A nanobody against LolA

A tryptophan in a loop, close to tyrosine and phenylalanine rings, was the landmark of this site on LolA, an outer membrane lipoprotein carrier protein from Verrucomicrobiota. The binder was a 123-residue nanobody. All structures and outcomes here were computed, and none was measured in an experiment.

Target: MKPATAILVLTLLAAALTSRAEDAPGMADFLKEVTAACKRQDVARLEGLQYEAGAAPQMRKTNTAQWAYIFSGSYPEAGWHFDTVKFTPLEDLAKPIPDLQMAPAGSEEARQATKRANDARKDVLDSVTKPQSLKGKLYEYNLKVIGFVAIMFAKDKEQSGMMFPVGLDPEGRLRFAMLRSVEKENSPRP

Starting nanobody: QVQLQESGGGLVQPGGSLRLSCAASGDTFFIDLVGWYRQAPGHQRELVAVKNSFGIATYTESVKGRFTISRDNARKMVYLQMNSLKPEDTAVYYCNAERFFLRDGRDYAYEYWGQGTQVTVSS

Numbering runs sequentially along each chain, not by an antibody scheme. Swapped residues are the nanobody's, and the partners they touch are LolA's. Each round was built on and compared with the template, the best design up to then.

Round 1 combined D32Y in CDR1, where the aspartate lay against Thr11, with L102E in CDR3, where the leucine shared a backbone hydrogen bond with Gln159. Predicted affinity decreased sharply. The glutamate kept that bond, while the tyrosine only grazed Thr11. The ring may have fitted poorly, but the contacts did not explain so large a loss.

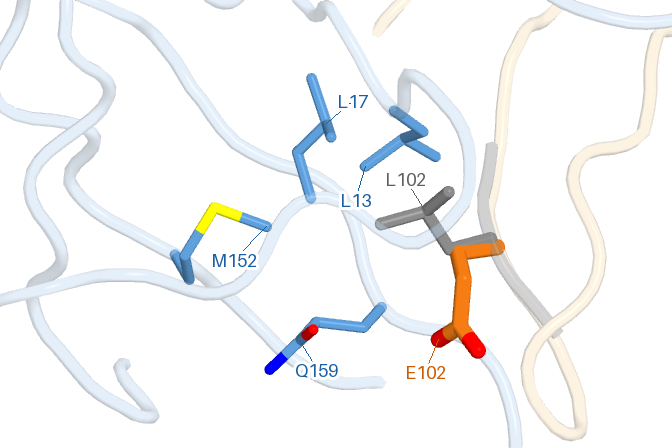
L102E near LolA's Leu13, Leu17, Met152 and Gln159, with the old side chain gray, the new one orange and target residues blue. These views use one predicted model apiece and draw its polar contacts as dashes; the text follows the consensus of the predictions, so the two can differ.

Round 2 made F100L and Y110L in CDR3. Phe100 had packed against Leu12, Leu13, Leu100 and Ala117, and Tyr110 had hydrogen-bonded to Glu158. The pair was predicted to be strongly deleterious. The nanobody shifted, its Leu100 moving to Ile7 and Leu10 and its Leu110 finding no steady partner. The smaller side chains may have braced the loop less well.

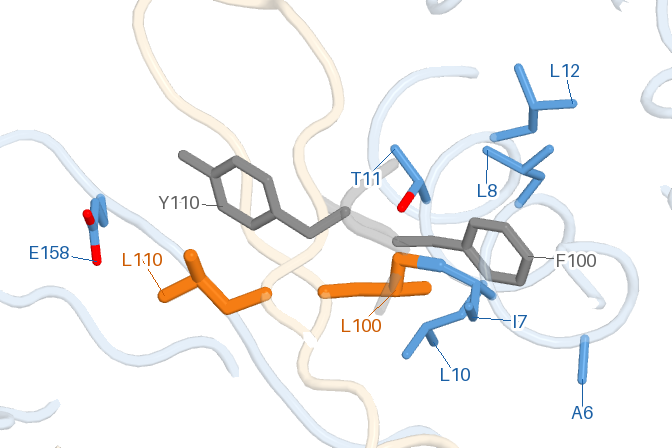
F100L and Y110L with LolA's Ala6, Ile7, Leu10, Leu12 and Glu158.

In round 3, F30D and F100Y came with F54Y in CDR2. Phe30 had nestled among Tyr75, Trp80, Phe153, Ser160, Gly161 and Met162, Phe100 by Leu12 and Leu13, and Phe54 against Val9 and Val124. Predicted affinity decreased steeply, and no reliable binding arrangement emerged. A charge in the oily pocket around Trp80 was a plausible cause.

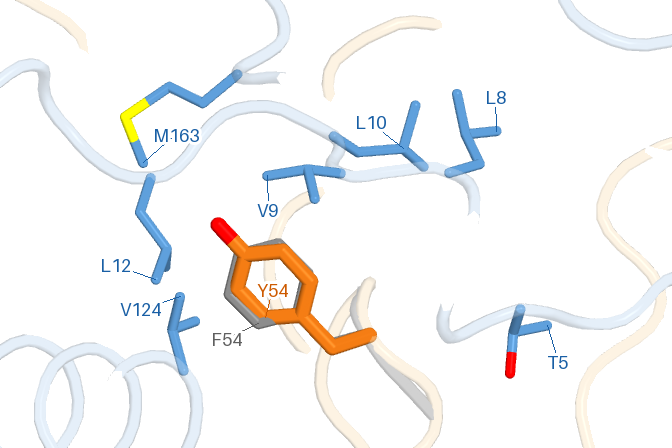
F54Y, with the variant laid onto the earlier pose, near LolA's Val9, Val124 and Met163.

Round 4 tried F30V in that pocket, L33I at a CDR1 position with no steady partner, and E98D at a CDR3 salt bridge to Arg116. The set was predicted to be deleterious. Ile33 reached Ala120, but Val30 retained only Ser160 and Asp98 lost the bridge. Both shortened side chains probably lacked the reach.

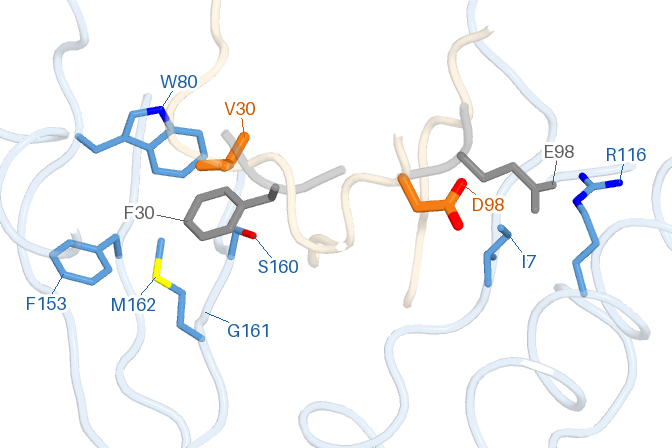
F30V and E98D with LolA's Trp80, Arg116, Phe153 and Ser160.

Round 5 brought I56Y in CDR2 and D107E and A109M in CDR3. Ile56 had brushed Ser127, Asp107 had touched Leu13 and Leu100, and both CDR3 residues had backbone bonds to Gln101. Predicted affinity increased, and this became the template. In a shifted pose, Tyr56 lay across Asp123, Asp126 and Ser127. Glu107 and Met109 paired backbones with Val9 and Ile7, and the glutamate also hydrogen-bonded to the main chain from Thr11 to Leu13. The broader helix contact and the grip on LolA's N-terminal stretch may both have helped.

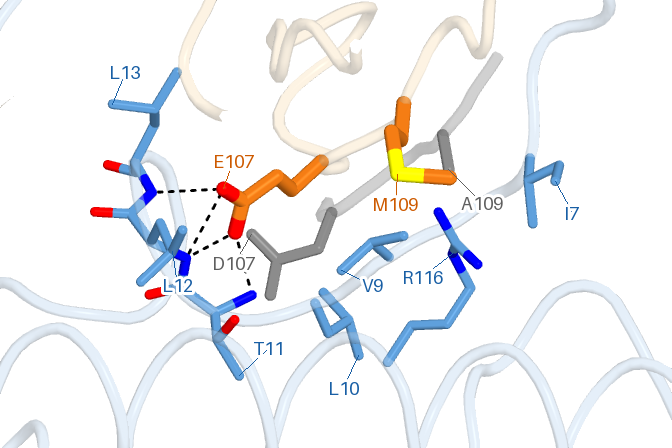
D107E and A109M along LolA's Ile7, Val9, Thr11, Leu12 and Leu13.

Round 6 made F29M and D32G in CDR1 and G105S in CDR3. Phe29 had rested on Tyr69, Ser74, Tyr75 and Ala78, while Asp32 and Gly105 skimmed Gly161 and Ala14. These were predicted to be neutral and were not kept. Methionine packed against Tyr69, Tyr75 and Trp80, apparently an adequate substitute for the ring, and the other positions had little to lose.

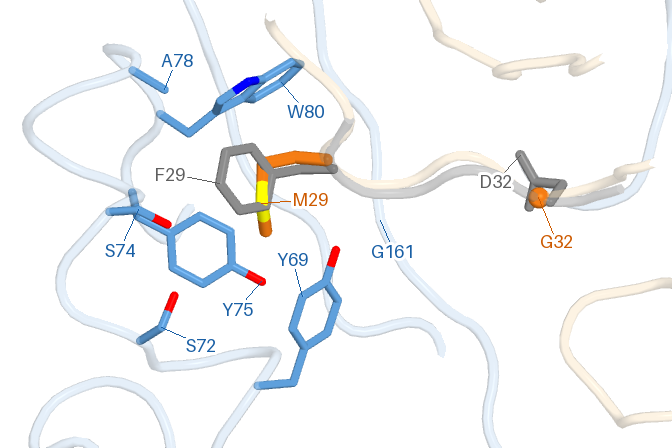
F29M and D32G with LolA's Tyr69, Tyr75, Trp80 and Gly161.

Round 7 joined N52F in CDR2 to F101N and L102H in CDR3. Asn52 had hydrogen-bonded to Ser127, Phe101 had touched Ala6 and Glu158, and Leu102 had packed on Leu13 and Ala14. Predicted affinity decreased. Phe52 traded its bond for contact with Asp123 and Val124, Asn101 bonded to Glu158, and His102 kept only the Gln159 backbone link. Losing the polar match to Ser127 may have contributed.

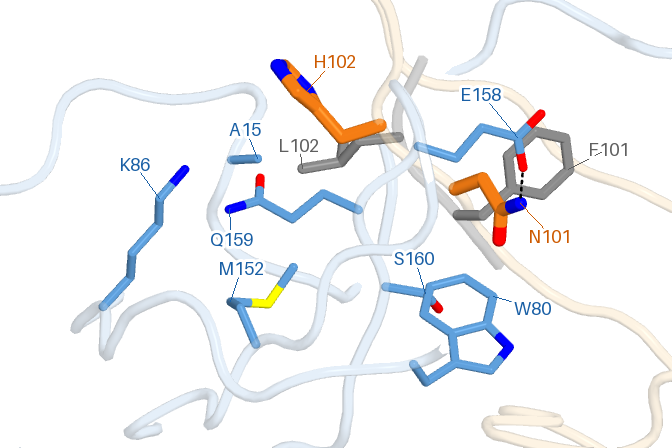
L102H and F101N near LolA's Met152, Glu158 and Gln159.

Round 8 applied F30G in the Trp80 pocket and E107N at the contact with Val9 through Leu13. A large decrease in predicted affinity followed. Glycine vacated the pocket, and Asn107 bonded to the Gln101 backbone as the pose shifted. Two anchors had probably gone at once.

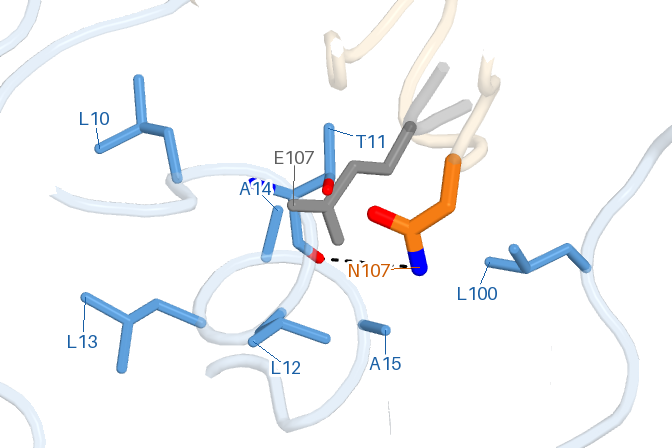
E107N with LolA's Leu10 through Ala15 and Leu100.

Round 9 paired S53F, at a CDR2 position without a steady contact, with Y108R, where the CDR3 tyrosine covered Ile7 and Leu8. The result was predicted to be highly deleterious. Phe53 reached Met162, but the pose moved and Arg108 engaged nothing consistently. A charged side chain was presumably a poor cover for that aliphatic patch.

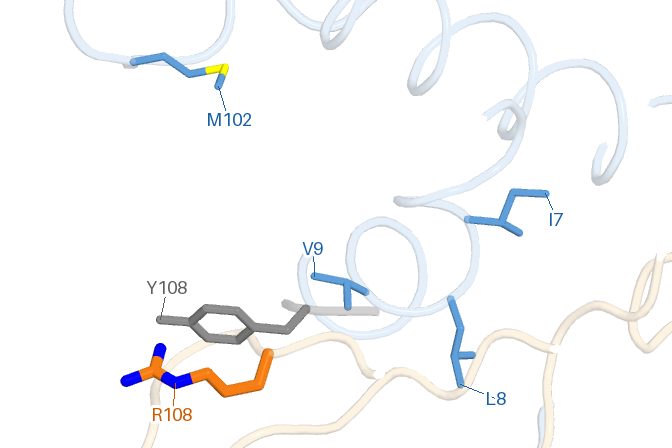
Y108R beside LolA's Ile7, Leu8, Val9 and Met102.

Round 10 made R103K and G105D in CDR3, where arginine had formed a salt bridge with Glu158 and glycine had skimmed Ala14. Predicted affinity was essentially unchanged, so the template stood. Lys103 only grazed Lys157, and Asp105 met Leu17. The nanobody's Glu98 and Arg99 also lost their salt bridges, suggesting that these ion pairs counted for little.

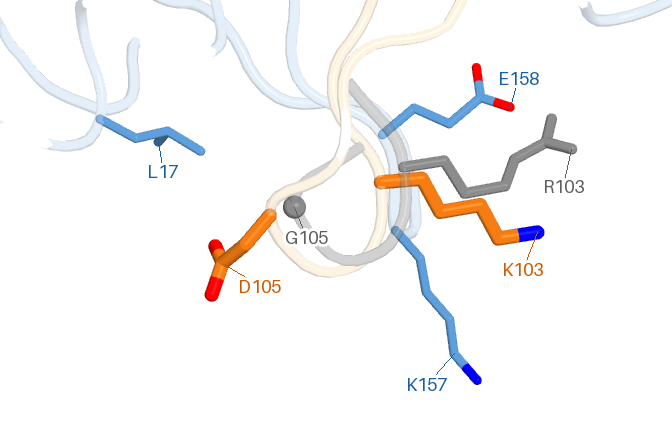
R103K and G105D with LolA's Leu17, Lys157 and Glu158.

Round 11 tested L102S and Y110F. The leucine had lain against Leu13 and Ala14, and the tyrosine had touched Ala6 and bonded to Glu158. Predicted affinity decreased greatly. Ser102 kept only its backbone bond, Phe110 moved to Thr5, and the nanobody's Glu107 and Met109 lost contacts too. CDR3 seemed to have loosened along the N-terminal stretch.

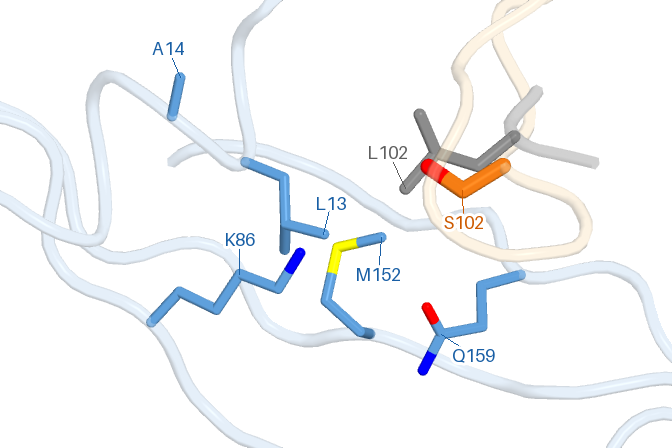
L102S near LolA's Leu13, Ala14, Met152 and Gln159.

Round 12 introduced E98Q, F100Y and F101T in CDR3. Glu98 had paired with Arg116, Phe100 had packed on Val9 and Leu12, and Phe101 on Ala6 and Glu158. The trio was predicted to be beneficial and became the template. Tyr100 preserved a backbone bond to Ser160, while Gln98 and Thr101 touched LolA only lightly. The framework's Tyr37 and Trp113 now packed against Arg116, so the gain may have been indirect, perhaps from aromatic rings meeting the arginine's charge.

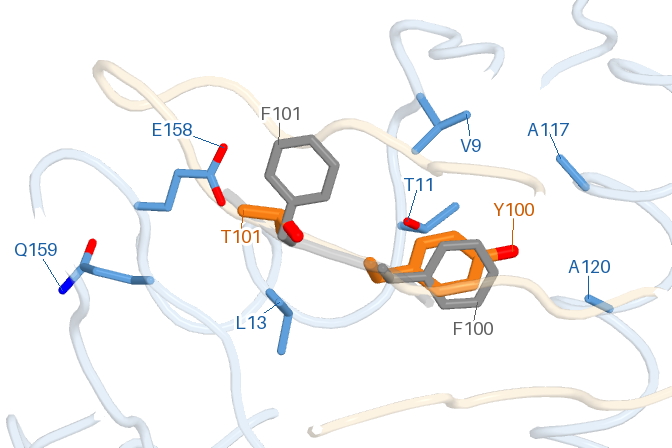
F100Y and F101T with LolA's Val9, Ala117, Glu158 and Gln159.

Round 13 combined F30G, at the ring against Trp80 and Phe153, with M109A, at the methionine against Val9. Predicted affinity decreased. Ala109 had no steady contact, and Gly30 merely brushed Ser160. The nanobody's Phe29 slid toward Phe153 but apparently could not make up for the lost packing.

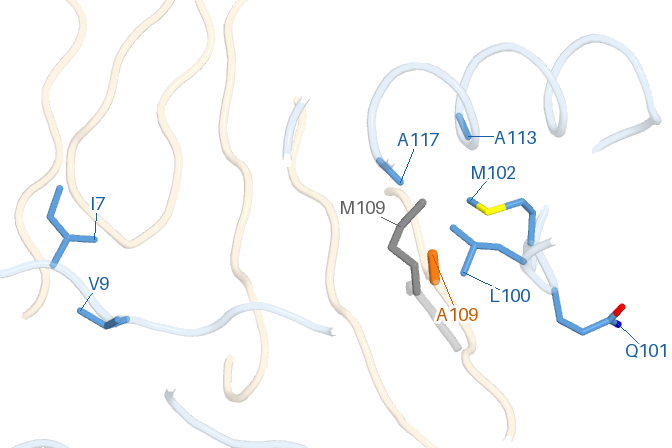
M109A near LolA's Ile7, Val9, Met102 and Ala117.

Round 14 made A57T, at a CDR2 alanine with no steady partner, and R103K, at the arginine lying against Glu158. Predicted affinity increased, giving a new template. Thr57 still made no steady contact, Lys103 stayed on Glu158, and the nanobody's Leu102 gained Met152. These small differences did not clearly account for the improvement.

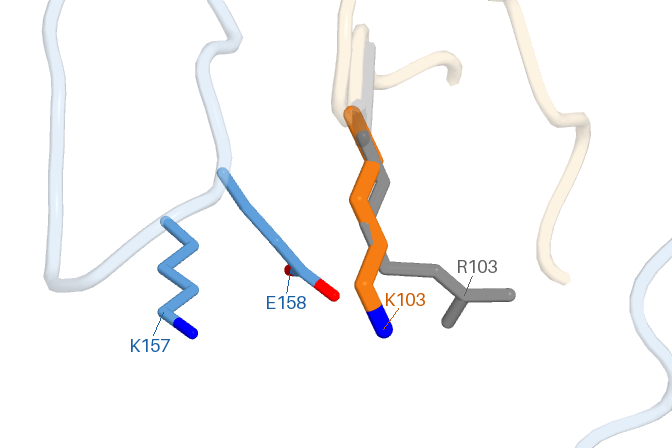
R103K beside LolA's Lys157 and Glu158.

Round 15 tried G55S in CDR2, where glycine grazed Gln132 and Leu134, and R106G in CDR3, where arginine packed on Leu8. The swaps were predicted to be severely deleterious. Ser55 touched the same residues, Gly106 lost Leu8, and CDR2's hydrogen bonds to Ser127 and Asp123 disappeared. Its turn may have needed glycine's flexibility, though the lost packing could also have mattered.

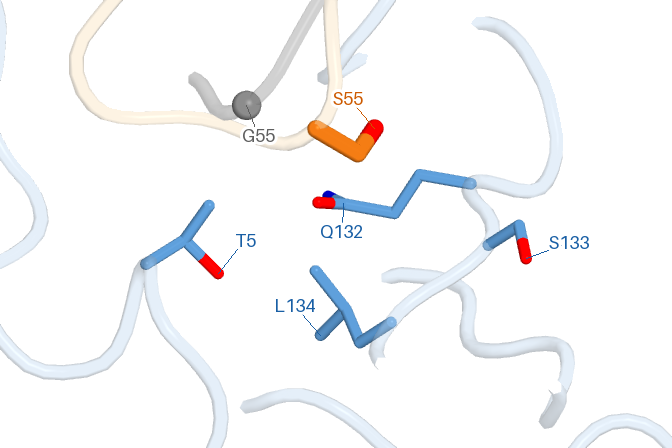
G55S, with the old binder laid onto the new pose, near LolA's Gln132, Ser133 and Leu134.

Round 16 combined F29K, L102E and Y110N. Phe29 had sat between Tyr69 and Trp80, Leu102 on Met152 and Gln159, and Tyr110 by Ala6 and Glu158. The set was predicted to be neutral and was left behind. Lys29 packed among the aromatics and bonded to the Tyr69 and Ser72 backbone, Glu102 formed a salt bridge with Lys86, and Asn110 disengaged. Gains may have offset losses, but neither Leu102 nor Tyr110 was indispensable here.

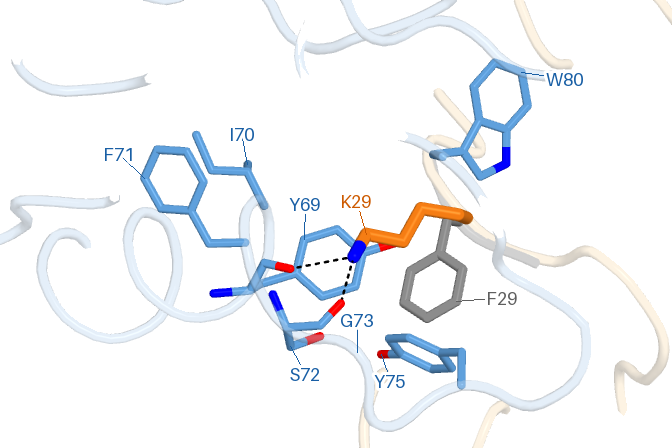
F29K among LolA's Tyr69, Ile70, Ser72, Tyr75 and Trp80.

Round 17 made F29L, S53G and E107A. Phe29 had spanned Tyr69 to Trp80, Ser53 had brushed Gln66 and Met162, and Glu107 had paired with the Val9 backbone. The outcome was a decrease in predicted affinity. Leu29 touched only Tyr69 and Tyr75, Gly53 lost contact, and Ala107 met Ala14 instead of Val9. Shorter side chains probably weakened the hold on both regions.

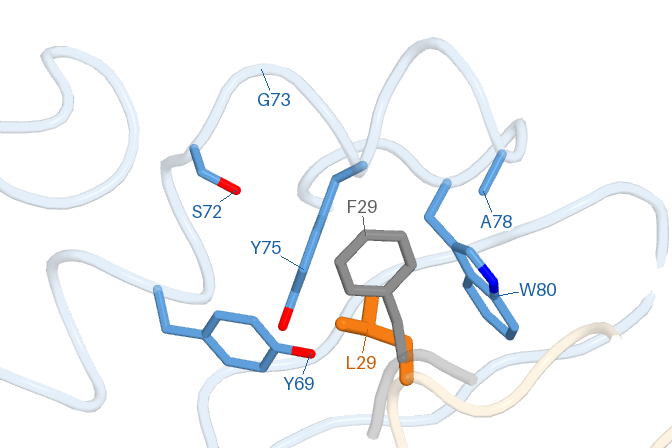
F29L with LolA's Tyr69, Tyr75, Ala78 and Trp80.

Round 18 applied Y56F, Y100Q and G105L. Tyr56 had covered Asp123, Asp126, Ser127 and Gln132, Tyr100 had bonded through its backbone to Ser160, and Gly105 had skimmed Ala14. Predicted affinity decreased drastically, with no dependable model of the complex. Removing the ring at 100 may have undermined CDR3, as in round 2, but the other swaps could not be excluded.

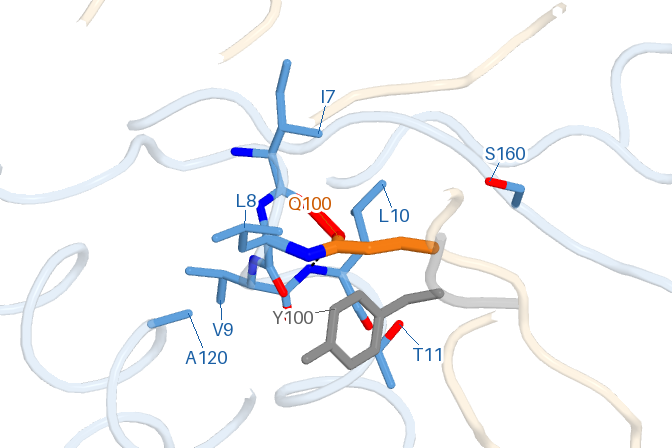
Y100Q near LolA's Val9, Thr11, Ala120 and Ser160.

The best design came from round 14, carrying I56Y, A57T, E98Q, F100Y, F101T, R103K, D107E and A109M. Its predicted affinity was far above that of the start, and its interface was modelled confidently.

Final nanobody: QVQLQESGGGLVQPGGSLRLSCAASGDTFFIDLVGWYRQAPGHQRELVAVKNSFGYTTYTESVKGRFTISRDNARKMVYLQMNSLKPEDTAVYYCNAQRYTLKDGREYMYEYWGQGTQVTVSS

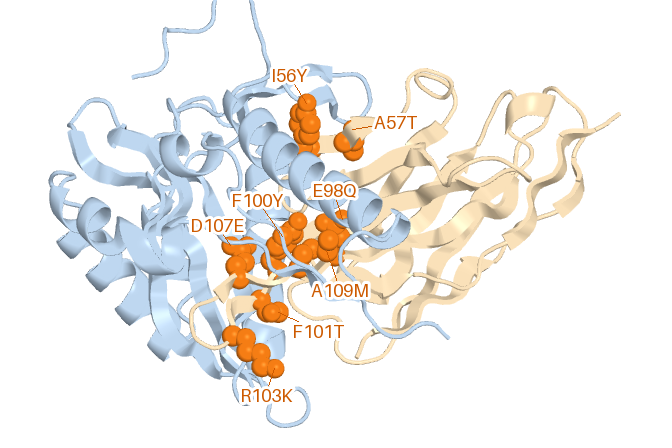
The final complex, with LolA pale blue, the nanobody pale orange and side chains that differ from the start as orange spheres.

Because swaps came in groups, the lessons for single positions remain inferences. The predictions favored a nanobody with phenylalanine at 30 in LolA's Trp80 and Phe153 pocket, beside a long or aromatic side chain at 29. In CDR2 they favored Asn52 bonding to Ser127, hydrophobic Phe54, glycine at 55 and Tyr56 across the Asp123 helix. In CDR3 they favored a ring at 100 and backbone bonds to Gln159 and Ser160, with Arg106, Glu107, Tyr108 and Met109 lying along LolA's N-terminal stretch. Salt bridges from 98, 99 and 103 looked dispensable. The changes to avoid, by these predictions, were shrinking or charging position 30, shortening 107, and removing the ring at 100 or 108.